Binder substitutions against a bacterial I36 family peptidase inhibitor

The binder covers a surface of short strands and adjoining loops on a bacterial protein of peptidase inhibitor family I36, possibly one domain of a longer chain. All structures and binding effects described here are predicted by computation, with no experimental measurement.

Target sequence: MSVAAAFTALAVPAAQASPIHVNSLSDCPNGRVCMWTEGNFAYAPTAYPAVSFRSLNPGDHDRVSSWANKTPYQYCLYDNGNKELLDTLSPGKSRRTMPEGTNDRADSYGRC

Starting binder, a 63-residue minibinder: SELMQRLARFLQRNMPKLGKSFRRAMNGEEGEDGGQEPVMSPEEIMQLMMEREPEAMAKFFAQ

This is the structural model for those sequences.
Amino acid sequence: MSVAAAFTALAVPAAQASPIHVNSLSDCPNGRVCMWTEGNFAYAPTAYPAVSFRSLNPGDHDRVSSWANKTPYQYCLYDNGNKELLDTLSPGKSRRTMPEGTNDRADSYGRC
Amino acid sequence: SELMQRLARFLQRNMPKLGKSFRRAMNGEEGEDGGQEPVMSPEEIMQLMMEREPEAMAKFFAQ
């Protein structure tokens, strides 16, 4: 008997569901508000200036899944211009997972 | 630190929303609003405030 039993009990298919995470939170420059289109700060962020209010770049509309506030101001993330508040970040805080019902919705950000 | 506590009180009086957020950053534990995670220390925030709000910080240090 080829010890396939001892060894093939080990050949039970390995779980292939382990995700690959690339956390790039450190790529967000100080003084900026950064947006990721994936959760957990995965891949490269878009870095936005610390202005009072601005629409997101088209590639980020309805895609923001994590974000970071590397400014001394409070910032808010909005849907439909400034019509619907989705999230708020205090100075020096980040959000790895958007609050329930707010993921993939943001169109703009601004000081609040 | 005593300087950070003074800054927190100054901000609470003059810029209340920022003062609340700064106090949370100093404590690290309280003020985690639905999973907000720190990415800057209070000292780093203060350095940015020196760069971006020089007049307000000048008033703070003049006290």

A long binder loop runs along target residues 88 to 96, hydrogen bonding to Gly92, Ser94 and Arg95. The binder's third helix rests on target Pro72 and Tyr73, and its second helix touches target Pro91. Each variant is made from and compared with the current lead, initially the starting binder. All substitutions are in the binder.

Variant 1. Leu18Trp changes a second-helix residue that grazes target Pro72, Tyr73 and Pro91, while Leu48His changes a third-helix residue resting on target Gly31, Thr71 and Pro72. By the model, the variant is far less likely to bind and is dropped. It has no reliable placement. Either the bulky tryptophan or the more polar histidine could disturb the fit around target Pro72.

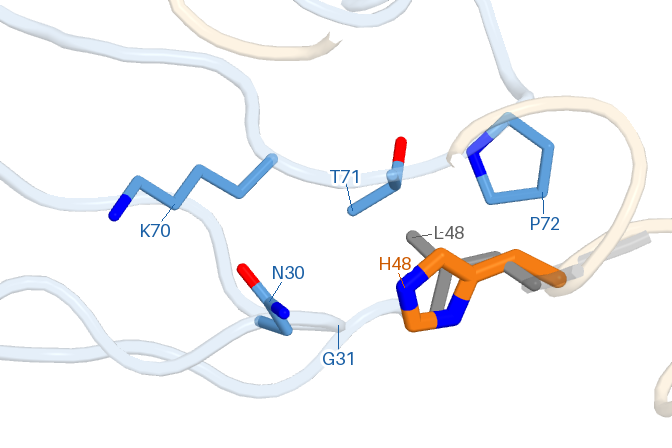
Leu48His beside target Gly31, Thr71 and Pro72, with the old side chain gray, the new one orange and target residues blue. Each close-up shows one of several predicted models, with close polar atoms joined by dashes; the discussion ignores those that don't recur across predictions.

Variant 2. Arg24Asp alters a second-helix residue that brushes target Lys93. Arg52Glu alters a third-helix residue lying on target Pro72 and Tyr73, close to target Arg111. The variant is expected to be a stronger binder and becomes the current lead. Glu52 keeps the packing, Asp24 makes no lasting contact, and Leu48 gains target Asn30. Removing positive charge near a target lysine and arginine probably helps, although neither substitution is tested alone.

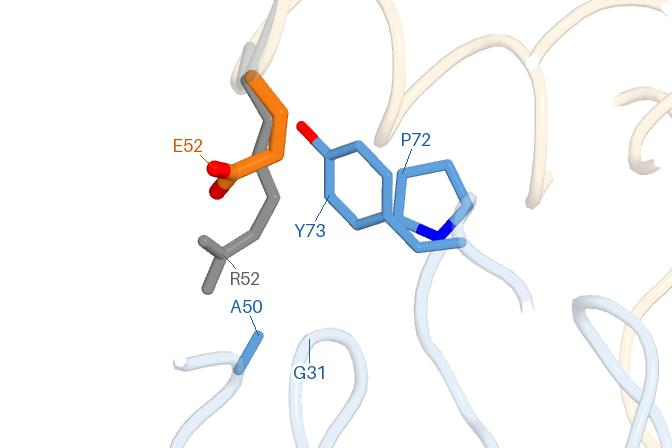
Arg52Glu beside target Pro72 and Tyr73.

Variant 3. Leu18Ile and Ala25Phe both fall in the second helix. Leu18 now contacts target Tyr73, while Ala25 touches target Pro91 and bonds through its backbone to target Lys93. A much weaker binder is expected, and both are discarded. The model cannot place the variant with confidence. Phenylalanine may crowd a close approach, or isoleucine's branching may suit the helix poorly.

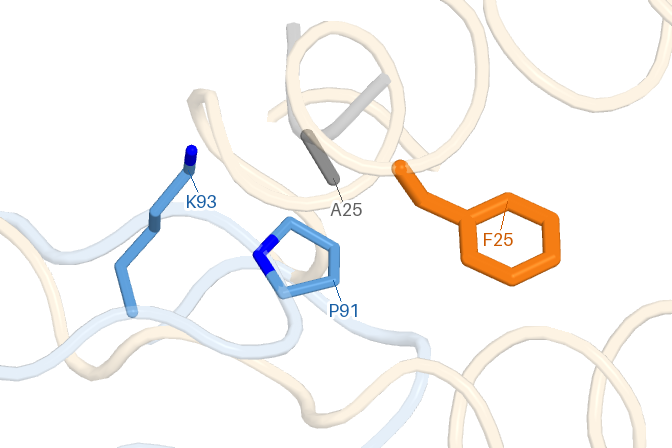
Ala25Phe near target Pro91 and Lys93, overlaid on the earlier pose.

Variant 4. Pro38Asn replaces a loop residue that only skims target Gly92 and Lys93. This substitution alone makes binding far less likely, by the model, and is not kept. No dependable pose emerges. With so little contact to lose, the proline's role may be to stiffen the loop between Glu37 and Val39, which both bond to the target backbone.

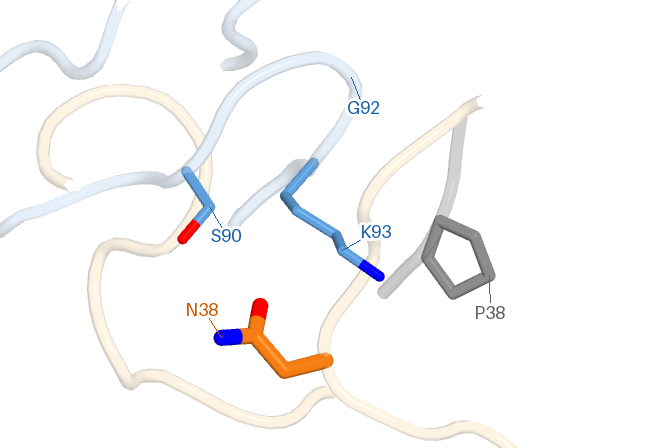
Pro38Asn near target Gly92 and Lys93, overlaid on the earlier pose.

Variant 5. Glu37Gln and Met40Ala change the same loop. Glu37 hydrogen bonds to target Ser94 and forms a salt bridge with target Arg96. Met40 lies against target Asn30, Lys70 and Gly92, pairing its backbone with the last. The result is expected to bind much more weakly, so the current lead stands. Its position on the target is unresolved. Glutamine lacks the charge for the salt bridge and alanine offers little packing, so either could be responsible.

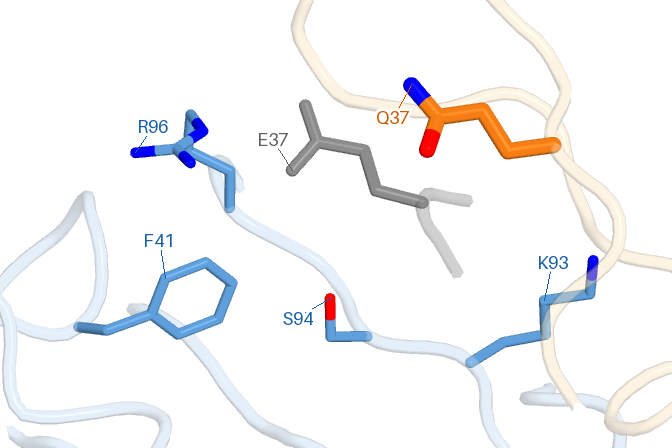
Glu37Gln near target Ser94 and Arg96, overlaid on the earlier pose.

Variant 6. Ile45Met and Met49Leu alter third-helix residues that both touch target Pro72, with Ile45 also reaching target Pro91 and Gly92. The model makes this variant far less likely to bind, and it is set aside. No trustworthy pose is found. Both positions stay hydrophobic, which suggests that side-chain shape matters at one or both.

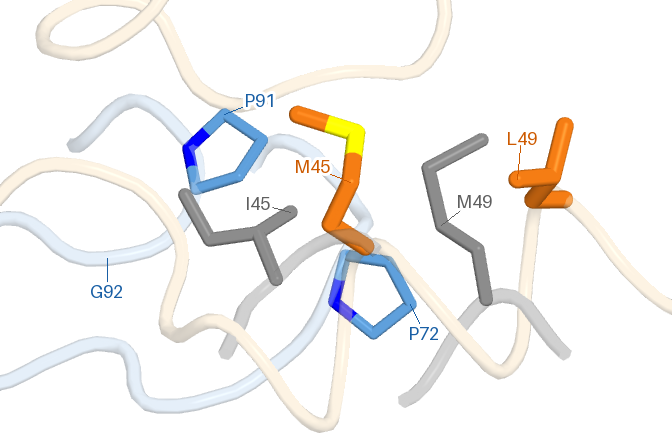
Ile45Met and Met49Leu near target Pro72, Pro91 and Gly92, overlaid on the earlier pose.

Variant 7. Ser21Lys changes a second-helix residue touching target Pro91, and Met40Phe changes the loop residue on target Asn30, Lys70 and Gly92. The expected binding is much weaker, and neither is retained. The binder shifts, gaining backbone bonds to target Lys93 and Arg95, but Leu18, Ala25 and Ile45 lose packing contacts. Lys21 has no stable partner, and Phe40 keeps target Asn30 and Lys70 while losing Gly92. Either larger side chain may displace the binder.

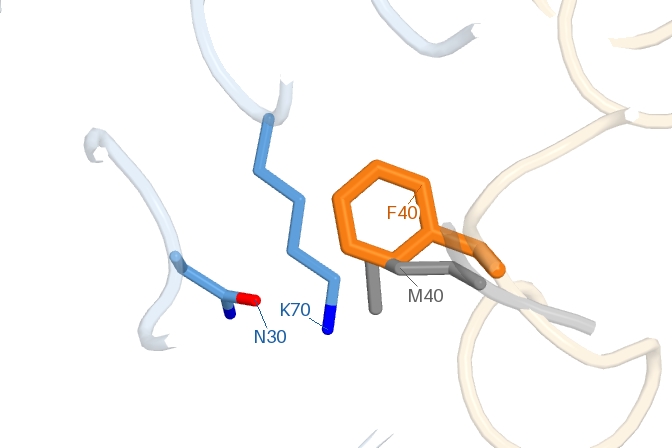
Met40Phe beside target Asn30 and Lys70, with the old binder overlaid on the new pose.

Variant 8. Pro38Glu removes the loop proline beside target Gly92 and Lys93, while Met40Ile shortens and branches the side chain on target Asn30 and Lys70. The pair leaves the binder far less likely to bind, by the model, and is abandoned. Its placement is uncertain. Losing the proline could be enough, as in variant 4, so isoleucine's effect is unknown.

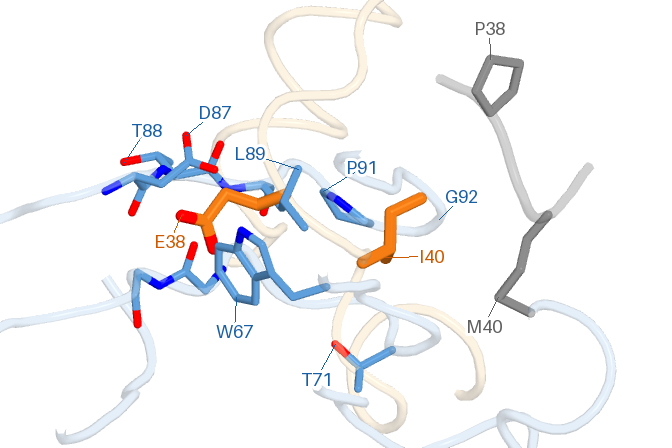
Pro38Glu and Met40Ile with target residues including Thr71, Leu89, Pro91 and Gly92, overlaid on the earlier pose.

Variant 9. Ala8Leu and Lys17Leu lie in the first and second helices, where neither original residue has a persistent target contact. This variant is more likely to bind, by the model, and takes over as the current lead. Neither leucine makes a lasting contact, and Ile45 loses target Gly92. The contacts do not explain the gain, though better packing within the binder is possible.

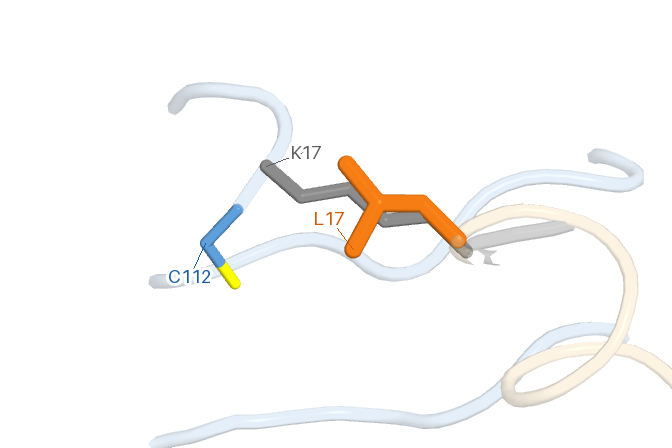
Lys17Leu with target Cys112.

Variant 10. Pro38Asn is tried in the new current lead, where the proline still only grazes target Gly92 and Lys93. A weaker binder is expected, so proline stays. Asn38 hydrogen bonds to target Lys93, but that bond apparently fails to make up for a more flexible loop.

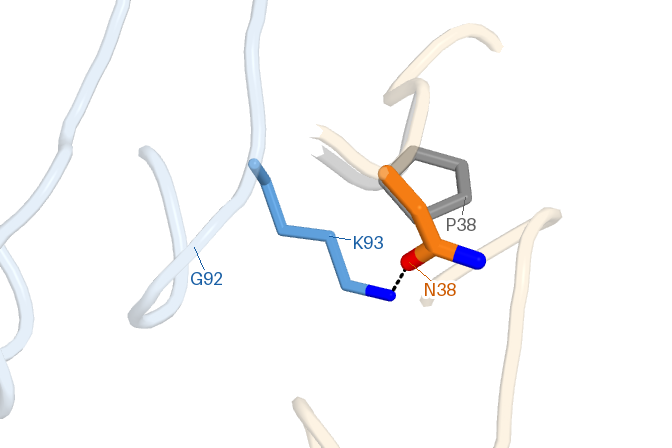
Pro38Asn beside target Gly92 and Lys93.

Variant 11. Met15Tyr changes a loop residue just before the second helix, with no consistent target contact. The substitution is expected to give a stronger binder and is carried forward. Tyr15 also stays off the target, but the neighboring contacts rearrange. Leu17 gains target Gln74 and Pro91, Leu18 trades target Tyr73 for Pro72, and Ser21 and Ala25 stop packing against target Pro91. Tyrosine probably acts indirectly, seating the helix so that its leucines cover the target prolines.

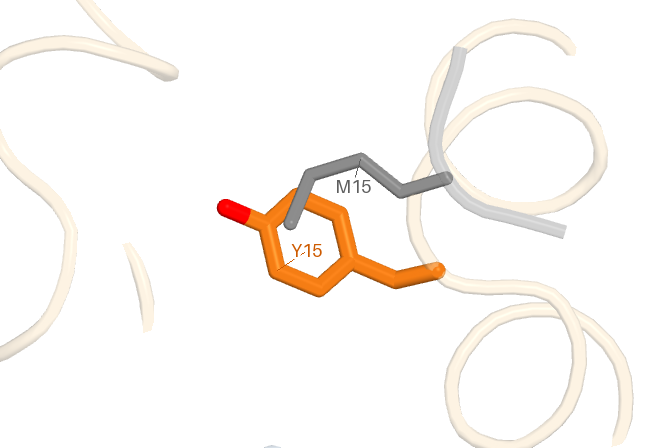
Met15Tyr, with the old binder overlaid on the new pose and no target residue near enough to draw.

Variant 12. Asp33Glu lengthens a loop residue now salt bridged to target Lys93, and Gly35Glu adds a side chain where glycine brushes target Ser94 and Arg95. By the model, binding is about as likely as before, and the current lead is unchanged. Glu33 loses the bridge, Glu35 only skims target Arg95, and Gln36 gains a bond to the backbone of target Thr88. The bridge appears dispensable, or its loss is offset.

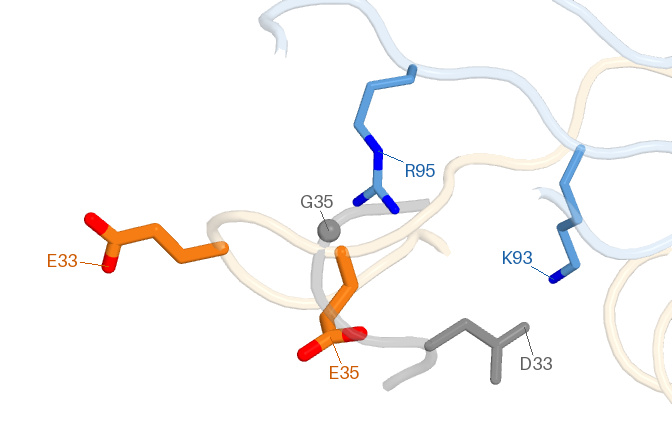
Asp33Glu and Gly35Glu near target Lys93 and Arg95.

Variant 13. Asp33Val and Glu37Pro replace the loop acids paired with target Lys93 and Arg96, respectively. The variant is expected to be a much weaker binder and goes no further. Both salt bridges disappear, along with the packing on target Arg96. Pro37 still bonds to target Ser94, and Gly35 and Gln36 gain bonds to target Arg95 and Thr88. Since variant 12 tolerates losing the Asp33 bridge, Glu37 is the likelier source, though it is not isolated.

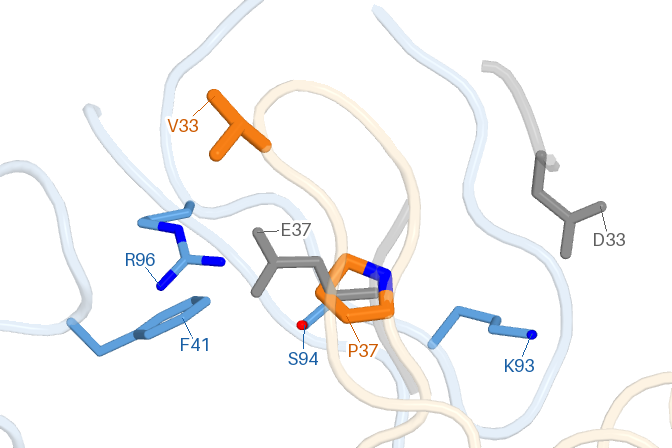
Asp33Val and Glu37Pro near target Lys93, Ser94 and Arg96.

Variant 14. Val39Ala trims a loop residue that contacts target Leu25, Lys70, Gly92, Lys93 and Ser94. Expected binding strength is essentially unchanged, and valine is retained. Ala39 loses target Leu25 and Ser94 but keeps its backbone bond to target Gly92, while Glu44 gains a backbone bond to target Asn30. The main chain may matter more here than the side chain.

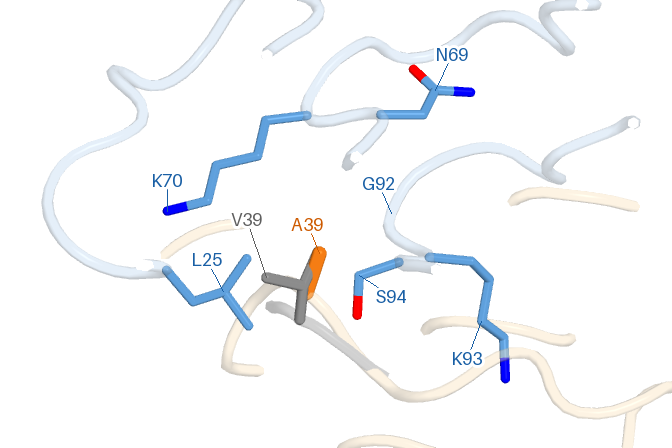
Val39Ala among target Leu25, Lys70, Gly92, Lys93 and Ser94.

Variant 15. Glu2Ser, at a first-helix position without regular target contact, accompanies Val39Ala at the loop site over target Leu25, Lys70 and Gly92 to Ser94. The model finds this variant about as likely to bind as the current lead, which stays. Ser2 remains free, and Ala39 touches only target Gly92 and Lys93. Its surviving backbone bond may again explain the tolerance.

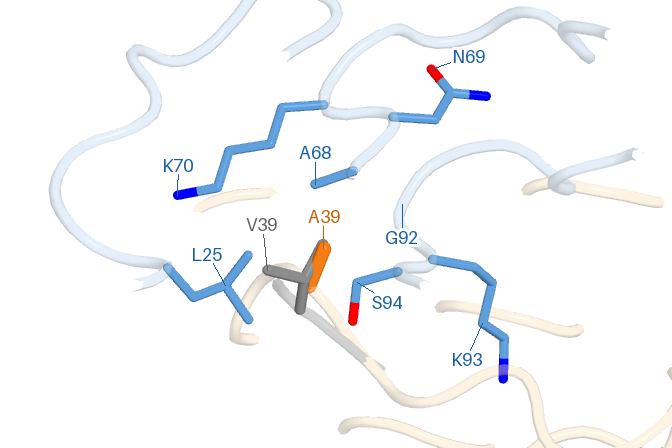
Val39Ala near target Lys70, Gly92 and Lys93.

Variant 16. Gly35Asn changes the glycine skimming target Ser94 and Arg95. Gln36Asp shortens a residue that lies on target Leu89 and Lys93 and bonds to the backbone of target Ser90. Binding becomes far less likely, by the model, and the pair is rejected. Asn35 packs and bonds with target Arg95, but Asp36 keeps only target Lys93. The Asp33 bridge and Gly34's bond to target Arg95 also go. Aspartate lacks glutamine's reach and hydrogen-bond donor, a plausible cause, although Asn35 may also reshape the loop.

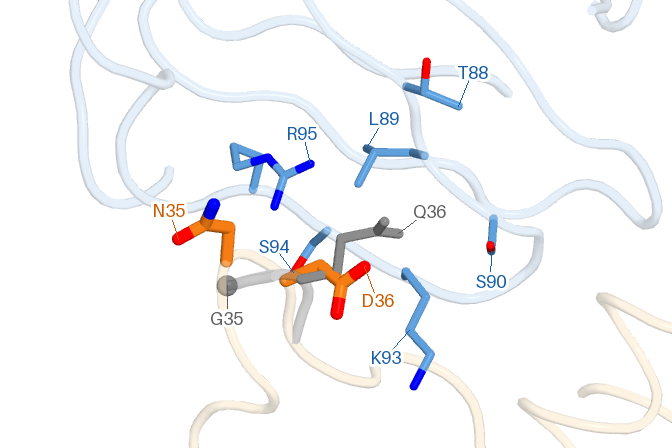
Gly35Asn and Gln36Asp near target Leu89, Ser90, Lys93 and Arg95.

Variant 17. Leu18Ala shrinks the helix residue on target Pro72 and Pro91, and Gly34Phe enlarges a loop residue whose backbone bonds to target Arg95. A far weaker binder is expected, and neither substitution is adopted. Ala18 reaches only target Pro91, while Phe34 keeps the backbone bond without adding packing. Lost cover over target Pro72 or restricted loop geometry could account for the decline.

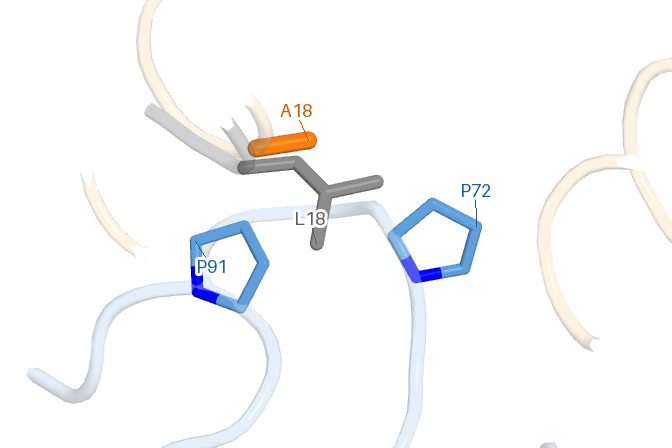
Leu18Ala beside target Pro72 and Pro91.

Variant 18. Leu48Met changes the third-helix residue now lying against target Asn30, Lys70, Thr71 and Pro72. No appreciable change in binding is expected, so leucine remains. Met48 keeps all of these contacts except target Lys70, suggesting that either flexible hydrophobic side chain fits.

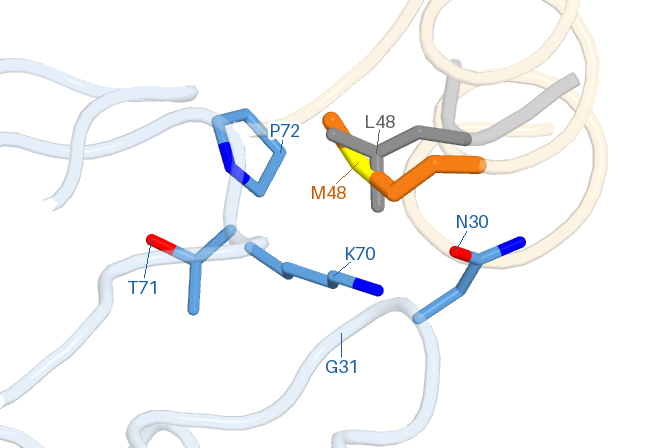
Leu48Met beside target Asn30, Lys70, Thr71 and Pro72.

The best design overall is variant 11, carrying Ala8Leu, Met15Tyr, Lys17Leu, Arg24Asp and Arg52Glu. It is expected to be a much stronger binder than the starting design, and its interface is predicted with confidence.

Final binder: SELMQRLLRFLQRNYPLLGKSFRDAMNGEEGEDGGQEPVMSPEEIMQLMMEEEPEAMAKFFAQ

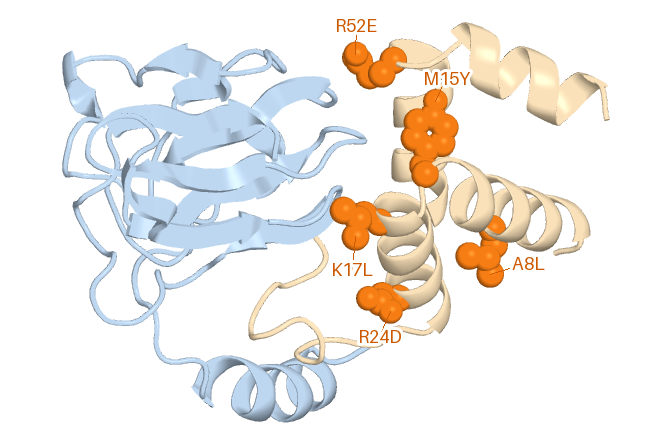
The final complex, with the target pale blue, the binder pale orange and side chains that differ from the start as orange spheres.

The predictions favor a binder loop that pairs its backbone with target Gly92, Ser94 and Arg95. Within it, they favor Gln36 reaching target Leu89 and Ser90, an acidic Glu37 facing target Arg96, proline at position 38, and Met40 against target Lys70 and Gly92. Position 39 accepts valine or alanine. Target Pro72 and Pro91 suit hydrophobic cover from binder Leu17, Leu18, Met49 and leucine or methionine at position 48, supported indirectly by Tyr15. Acids at binder positions 24 and 52 are favored as a pair over arginines, with Asp24 finally bridging to target Lys93, while binder Glu53 bonds to target Tyr73.

The clearest change to avoid is replacing Pro38. The predictions also disfavor variants that remove the Glu37 charge, shorten Gln36, enlarge Ser21 or Ala25, replace Leu18 or Met40, or reshape Ile45 and Met49, although that evidence comes entirely from paired substitutions.